The starting design is an antibody Fv against a KTSC domain-containing protein from Flavobacteriaceae. All structures and binding changes here are computed by a model that assesses predicted interfaces; none is measured.

Target: MEKYSNKRGNSPITYFQIENNRIIVQFKEGKSYTYSHLKAGRHHVEQMKTLARTGSGLCAYITQNVRFKYD

Starting design: VH: EVQLQQSGAELVKPGASVKLSCTASGFSISRHAMHWVKQRPEQGLEWIGRIFLAQGDLKYDPKFQGKATITADTSSNAAYLQLSSLTSEDTAVYFCARLFGKHTYWGQGTLVTVSS VL: DIVLTQSPASLAVSLGQRATISCRASESLLMFGMNWLHWYQQKPGQPPKLLIYRASNLASGIPTRFSGSGSRTDFTLTINPVEADDVATYYCQQDATTRAAFGGGTKLEIK

Predicted structure:
Amino acid sequence: MEKYSNKRGNSPITYFQIENNRIIVQFKEGKSYTYSHLKAGRHHVEQMKTLARTGSGLCAYITQNVRFKYD
Amino acid sequence: EVQLQQSGAELVKPGASVKLSCTASGFSISRHAMHWVKQRPEQGLEWIGRIFLAQGDLKYDPKFQGKATITADTSSNAAYLQLSSLTSEDTAVYFCARLFGKHTYWGQGTLVTVSS
Amino acid sequence: DIVLTQSPASLAVSLGQRATISCRASESLLMFGMNWLHWYQQKPGQPPKLLIYRASNLASGIPTRFSGSGSRTDFTLTINPVEADDVATYYCQQDATTRAAFGGGTKLEIK
């Protein structure tokens, strides 16, 4: 897993892992959530990959768009 | 400025149906979950359900399955609550709300009175 | 379903004193490193008004004498000092699941 840059300093996201058809996101309490193309939709997963690599806005995106759409 | 404007008070007879509206301004209802909440006189808040068009999501509390039907229309930017087979237990104020942390907004409420 | 239990059901507090309202959840509200518990104030004839979101964040325009604390299953709304304008019913609400839920409410009165 790669470390999330957390450029704003206030995100609860700690690590992420990008795979072809999914992204895995780990939060500060240690729990990980998987967002697949099948469950969360390709558009959302690809946007989440972009935000994860940027290191900003990923948590807000998850809570607004795919809050309960994890595997 | 975000506002939720609800339709006017309703006086209806037992056994009838009623459809309440909630028109949003300042945001698109298709991009946010829209909730309906019931409050009987001098009682607490009861969650009825929500609709979230962009996610294809429609959820009801089991207590309101078969009683309530939630719909929404992007062209009018409005959410709707239909109540069927009305009884005196349905006499209440009905609120629509966008419930999302600091972006939480409530409509003014619609009084439905069911009387014979 | 997550059940929220508020206590006390009613509370009488002197002006200038501290009021403390409890909300307990039947399951943890911790998700994505955040506690999905919110507090509302409701006065008769009005819709609920957001006071605190995600356990401890003060909503815009709310006086700093309102504060929220707690985590997972145990949450507290504190009003200090209590003013006359605070006479209302207070509700906790969770959205940690696909079904939102409200607590039973706490009426605050001035004694």

Binder residues are marked HC (heavy chain) or LC (light chain), numbered sequentially along each chain; unmarked residues are the target's. LC F32 in CDR-L1 lies against F27, Y33, I62, T63 and R67. LC W36 and LC D95 also meet R67, while LC M31 and LC T98 touch F68. HC F100 rests on helical T63 and Q64, and HC Q55 reaches N65 and K69. This design is the first lead.

Problem: In CDR-L3, LC A96 grazes R67 and F68, and LC T98 packs against F68. Does LC A96→G with LC T98→E improve, impair or maintain predicted binding?

Solution: Likely maintains, so the current lead stays. The glutamate still meets F68. HC Q55 gains contacts while CDR-L1 loses some, perhaps cancelling out.

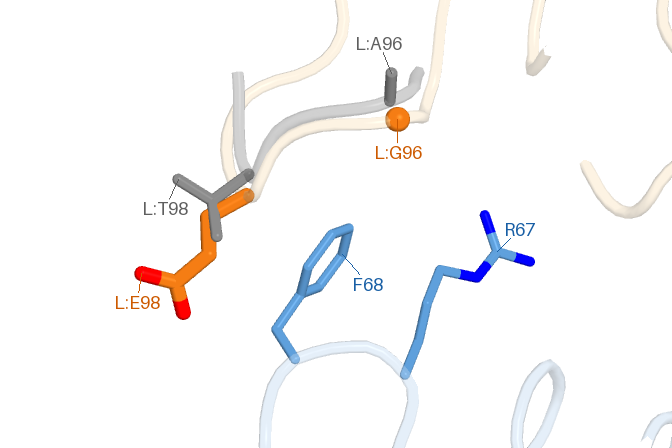
LC T98→E and LC A96→G beside R67 and F68, with old side chains gray, new ones orange and target residues blue. Only one of the repeated predictions is pictured each time, with dashes for its possible hydrogen bonds; the text follows the consensus of the predictions, so the two can differ.

Problem: LC D95 in CDR-L3 holds R67 through a salt bridge and a backbone hydrogen bond. What does LC D95→E do to predicted affinity?

Solution: Leaves it about the same, and the swap is dropped. Both interactions persist, suggesting that either acid can reach the arginine.

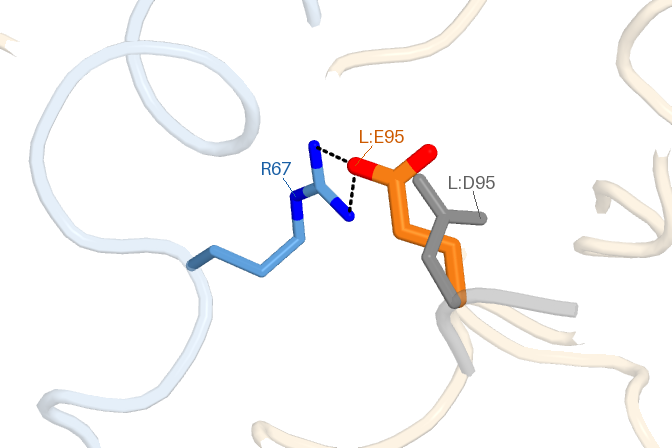
LC D95→E beside R67.

Problem: LC F32 covers the patch around F27, Y33 and I62, and the backbone of LC G33 hydrogen-bonds to E29. Might the variant with LC F32→I and LC G33→P be expected to bind more poorly?

Solution: Yes, poorer binding is expected. Isoleucine gains a backbone bond to Y33 but loses I62 and T63. Proline contacts P12, F27 and E29 without the hydrogen bond. Shorter reach or a stiffer loop could be responsible, and neither swap is kept.

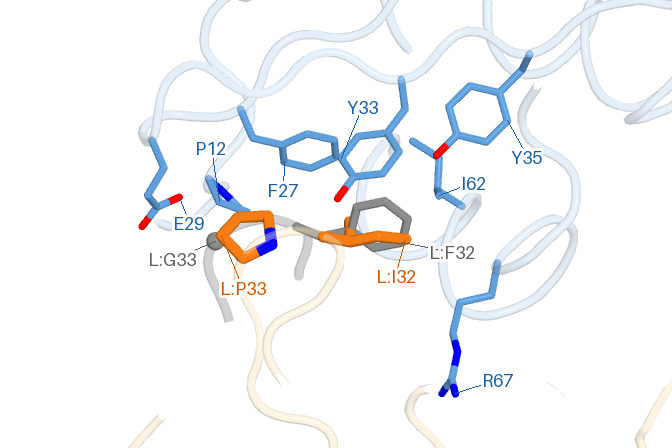
LC F32→I and LC G33→P among P12, F27, E29, Y33, Y35, I62 and R67.

Problem: HC R50 in CDR-H2 has no lasting target contact, and LC T98 touches F68. Does HC R50→W with LC T98→P disrupt the modelled association?

Solution: No, it is predicted to strengthen, and this variant becomes the current lead. Proline stays against F68, tryptophan makes no steady contact, and HC D57 gains a salt bridge to K69. Removing a positive charge may free that aspartate, though neither swap is tested alone.

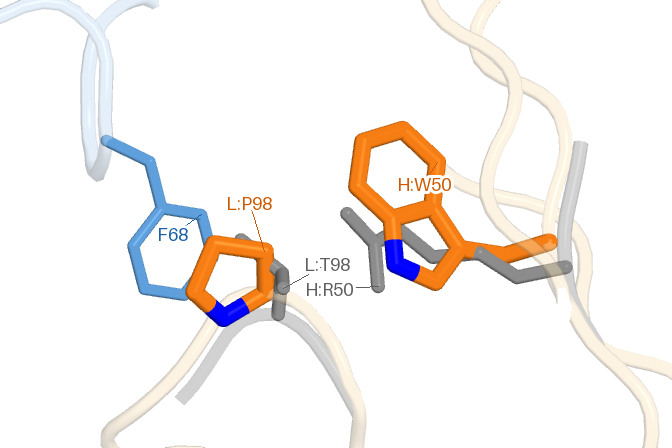
LC T98→P and HC R50→W with F68.

Problem: HC D57 now pairs with K69, and HC F100 in CDR-H3 rests on T63 and Q64. Does predicted binding survive HC D57→E with HC F100→V?

Solution: Yes, roughly intact, and the current lead stays. Glutamate only brushes K69, and valine loses steady contact. The contacts do not explain why this costs so little.

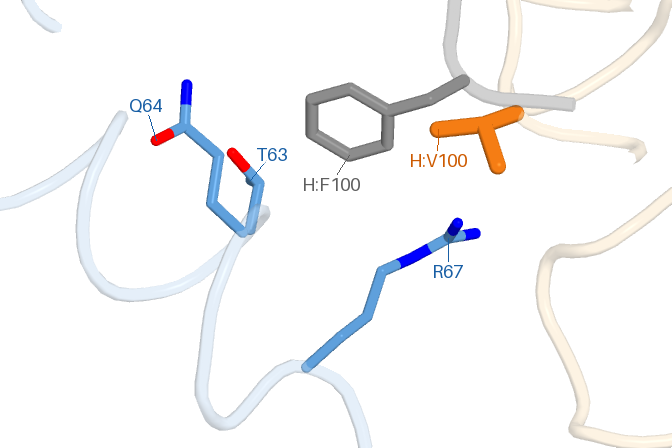
HC F100→V near T63, Q64 and R67.

Problem: HC F52 in CDR-H2 just grazes Q64. Does HC F52→H leave predicted binding unchanged?

Solution: Yes, essentially, and it is not adopted. Histidine makes no lasting contact, but there was probably little to lose.

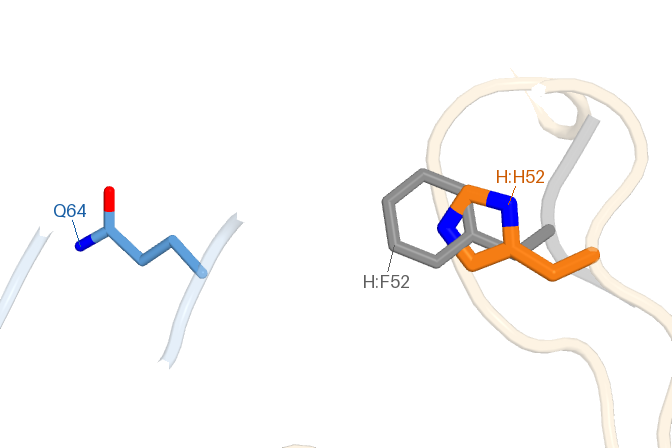
HC F52→H near Q64.

Problem: HC Q55 in CDR-H2 hydrogen-bonds to the N65 backbone and leans on K69. Estimate whether HC Q55→R improves, impairs or maintains binding.

Solution: Likely impairs, so glutamine stays. The N65 bond disappears, and arginine puts a positive charge near K69, which probably repels it.

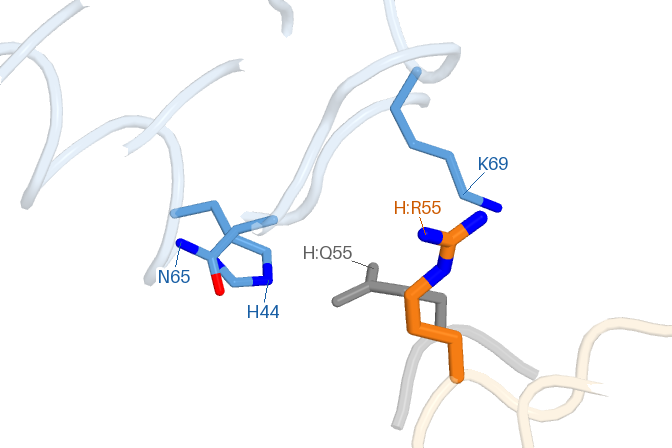
HC Q55→R with H44, N65 and K69.

Problem: HC Q55 contacts N65 and K69, while HC F100 covers T63 and Q64. What does HC Q55→A with HC F100→L do to predicted affinity?

Solution: Lowers it, and both are dropped. Alanine has only a backbone bond to K69, and leucine keeps only Q64. The missing N65 bond is a plausible cause, although the effects are not separated.

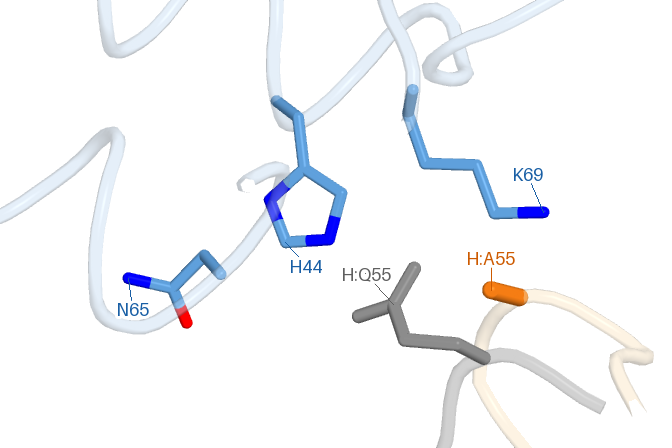
HC Q55→A with H44, N65 and K69.

Problem: HC H32 in CDR-H1 has no stable contact, and HC F52 skims Q64. Might HC H32→Y with HC F52→H be expected to weaken binding?

Solution: No; binding should be similar, and the current lead stands. Both new rings only brush Q64, suggesting they lie at the interface's edge.

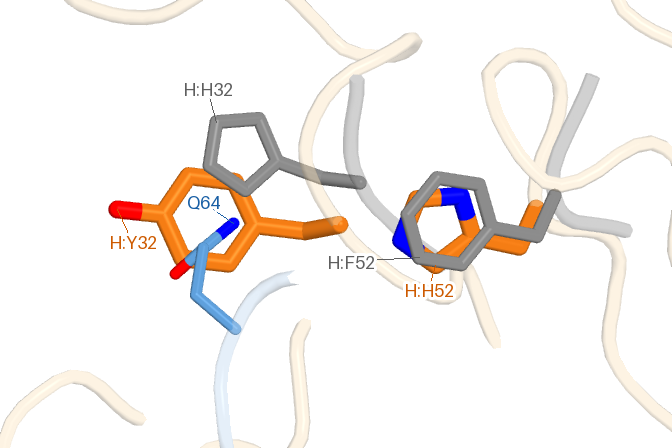
HC F52→H and HC H32→Y near Q64.

Problem: LC F32 contacts F27, Y33, I62, T63 and R67, while LC G33 now only skims P12 and F27 through E29. Does LC F32→M with LC G33→A disrupt the modelled association?

Solution: No, stronger association is predicted, and both swaps enter the current lead. Methionine retains F27, Y33 and I62 and adds a backbone bond to Y33. Alanine meets K28, and LC M31 gains R67. A flexible hydrophobic chain may allow that bond while still reaching I62, as isoleucine did not, but alanine may also contribute.

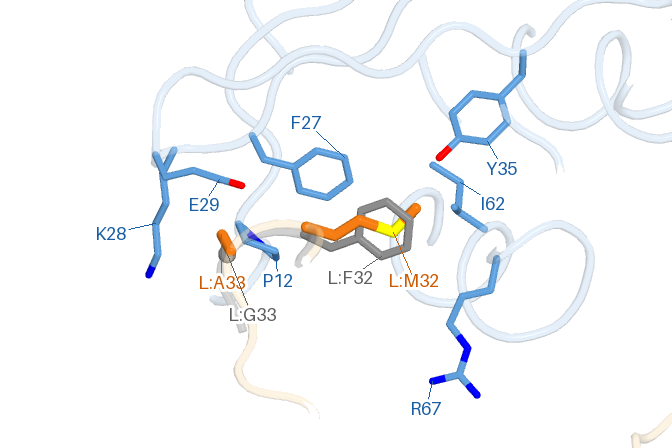
LC F32→M and LC G33→A among P12, F27, K28, E29, Y35, I62 and R67.

Problem: LC M31 lies against Y33, R67 and F68, and LC P98 also meets F68. Does predicted binding survive LC M31→I with LC P98→L intact?

Solution: No, it weakens, and neither is kept. Leucine preserves the F68 contact, but isoleucine retains only Y33. Its shorter, branched side chain may be unable to span the same surface.

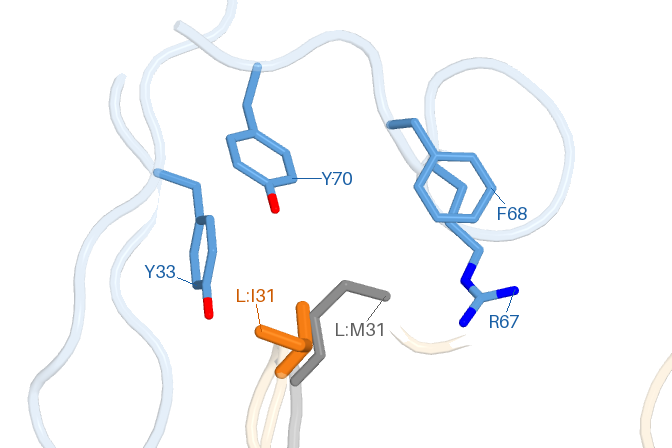
LC M31→I with Y33, R67, F68 and Y70.

Problem: In the current lead, HC Q55 hydrogen-bonds to H44 and the N65 backbone and rests on K69. Does HC Q55→N leave predicted binding unchanged?

Solution: No, it goes up, and this variant becomes the current lead. Asparagine keeps both bonds while giving up K69. The shorter amide may have less flexibility to lose on binding, though the contacts alone do not explain the gain.

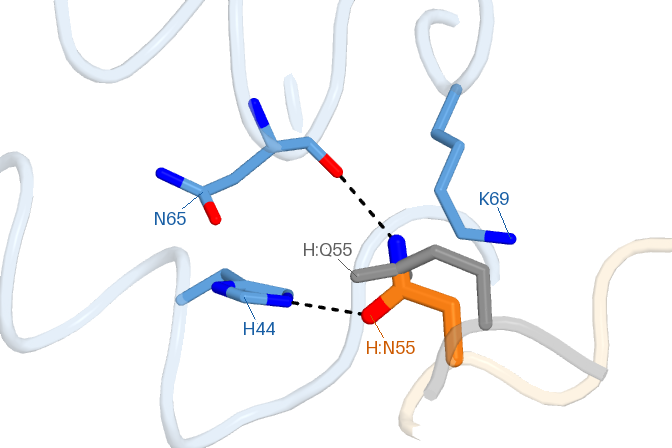
HC Q55→N with H44, N65 and K69.

Problem: LC P98 sits against F68. Estimate whether LC P98→E improves, impairs or maintains binding.

Solution: Likely maintains, so proline stays. Glutamate touches F68 too, as has every residue tried here, which suggests a tolerant position.

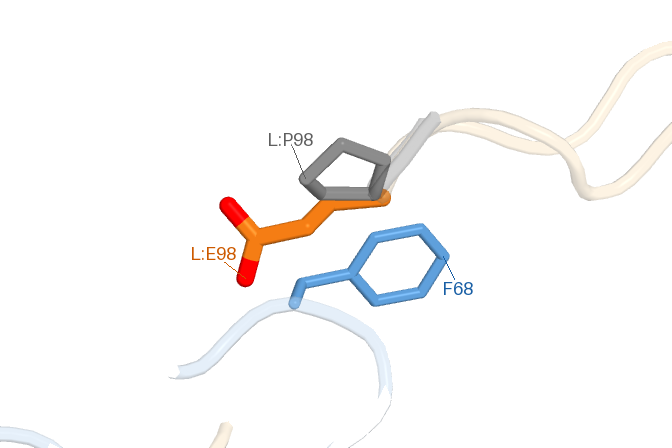
LC P98→E beside F68.

Problem: LC M32 contacts F27, Y33, I62 and R67, with a backbone bond to Y33, and framework LC W36 lies against T63 and R67. What does LC M32→D with LC W36→Q do to predicted affinity?

Solution: Lowers it sharply, and both are rejected. The model cannot place this variant with confidence, so its contacts are unknown. Putting an acid against a hydrophobic patch and removing a broad aromatic ring could each be costly.

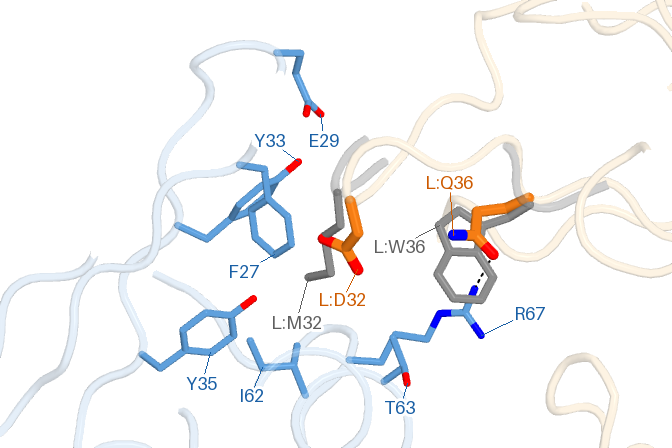
LC M32→D and LC W36→Q with F27, E29, Y33, Y35, I62, T63 and R67.

Problem: HC F100 rests on T63 and Q64, and LC T97 in CDR-L3 brushes F68. Might HC F100→L with LC T97→Y be expected to weaken binding?

Solution: No; binding should be similar, and the current lead stays. Leucine keeps Q64, and tyrosine only grazes F68. HC W50 gains F68, perhaps offsetting LC M31's loss of R67 and F68.

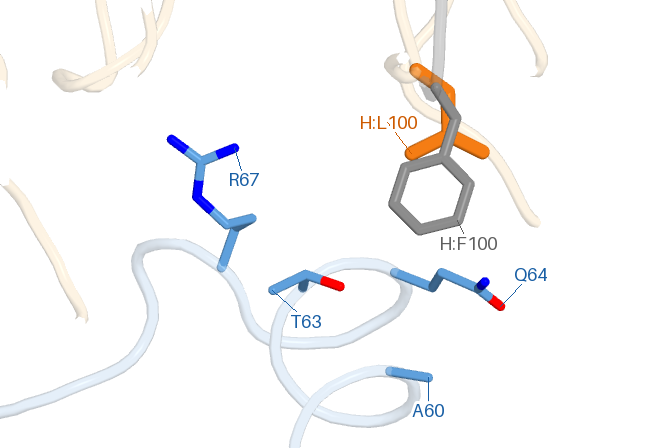
HC F100→L near A60, T63, Q64 and R67.

Problem: HC F100 covers T63 and Q64, and LC L30 in CDR-L1 leans on E29. Does HC F100→V with LC L30→I disrupt the modelled association?

Solution: Yes, it is predicted to weaken, and both are dropped. Valine loses steady contact, and isoleucine scarcely reaches E29. The valine was tolerated in an earlier pairing, so the cause may be the isoleucine or the two losses together.

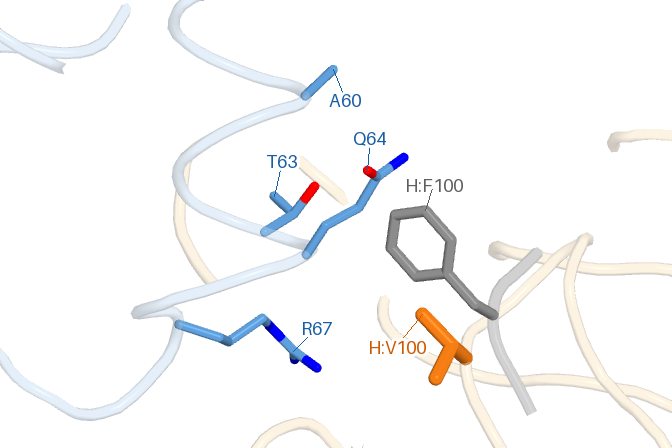
HC F100→V near A60, T63, Q64 and R67.

The best design overall carries HC R50→W, HC Q55→N, LC F32→M, LC G33→A and LC T98→P. Its interface is confidently modelled, and it is predicted to bind far better than the start.

Final design: VH: EVQLQQSGAELVKPGASVKLSCTASGFSISRHAMHWVKQRPEQGLEWIGWIFLANGDLKYDPKFQGKATITADTSSNAAYLQLSSLTSEDTAVYFCARLFGKHTYWGQGTLVTVSS VL: DIVLTQSPASLAVSLGQRATISCRASESLLMMAMNWLHWYQQKPGQPPKLLIYRASNLASGIPTRFSGSGSRTDFTLTINPVEADDVATYYCQQDATPRAAFGGGTKLEIK

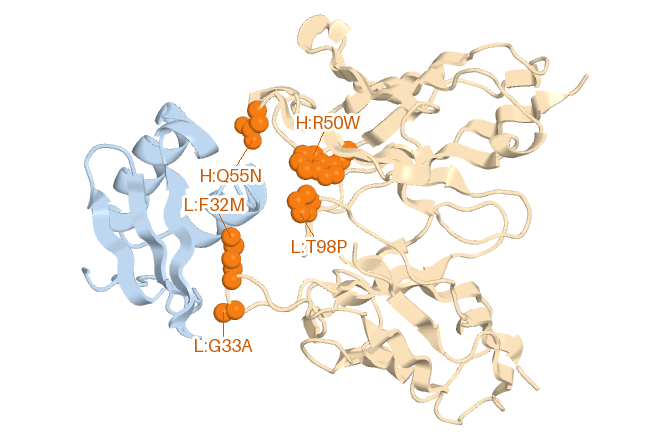
The final complex, with target pale blue, binder pale orange and side chains changed from the start as orange spheres.

The predictions favor a long, flexible hydrophobic residue at LC 32 against F27, Y33 and I62, with alanine at LC 33 and methionine at LC 31 reaching R67 and F68. They favor flanking R67 with tryptophan at LC 36 and either acid at LC 95. At HC 55, a short neutral amide bonding to H44 and the N65 backbone does best. The best design also pairs HC D57 with K69, rests HC F100 on T63 and Q64, and keeps LC L30 on E29, though their individual importance is less clear. HC 52 and LC 98 appear permissive.

The predictions disfavor positive charge at HC 55. Judging only from paired swaps, they also discourage alanine there, isoleucine at LC 30 to 32, proline at LC 33 and, above all, replacing LC M32 and LC W36 with smaller polar residues.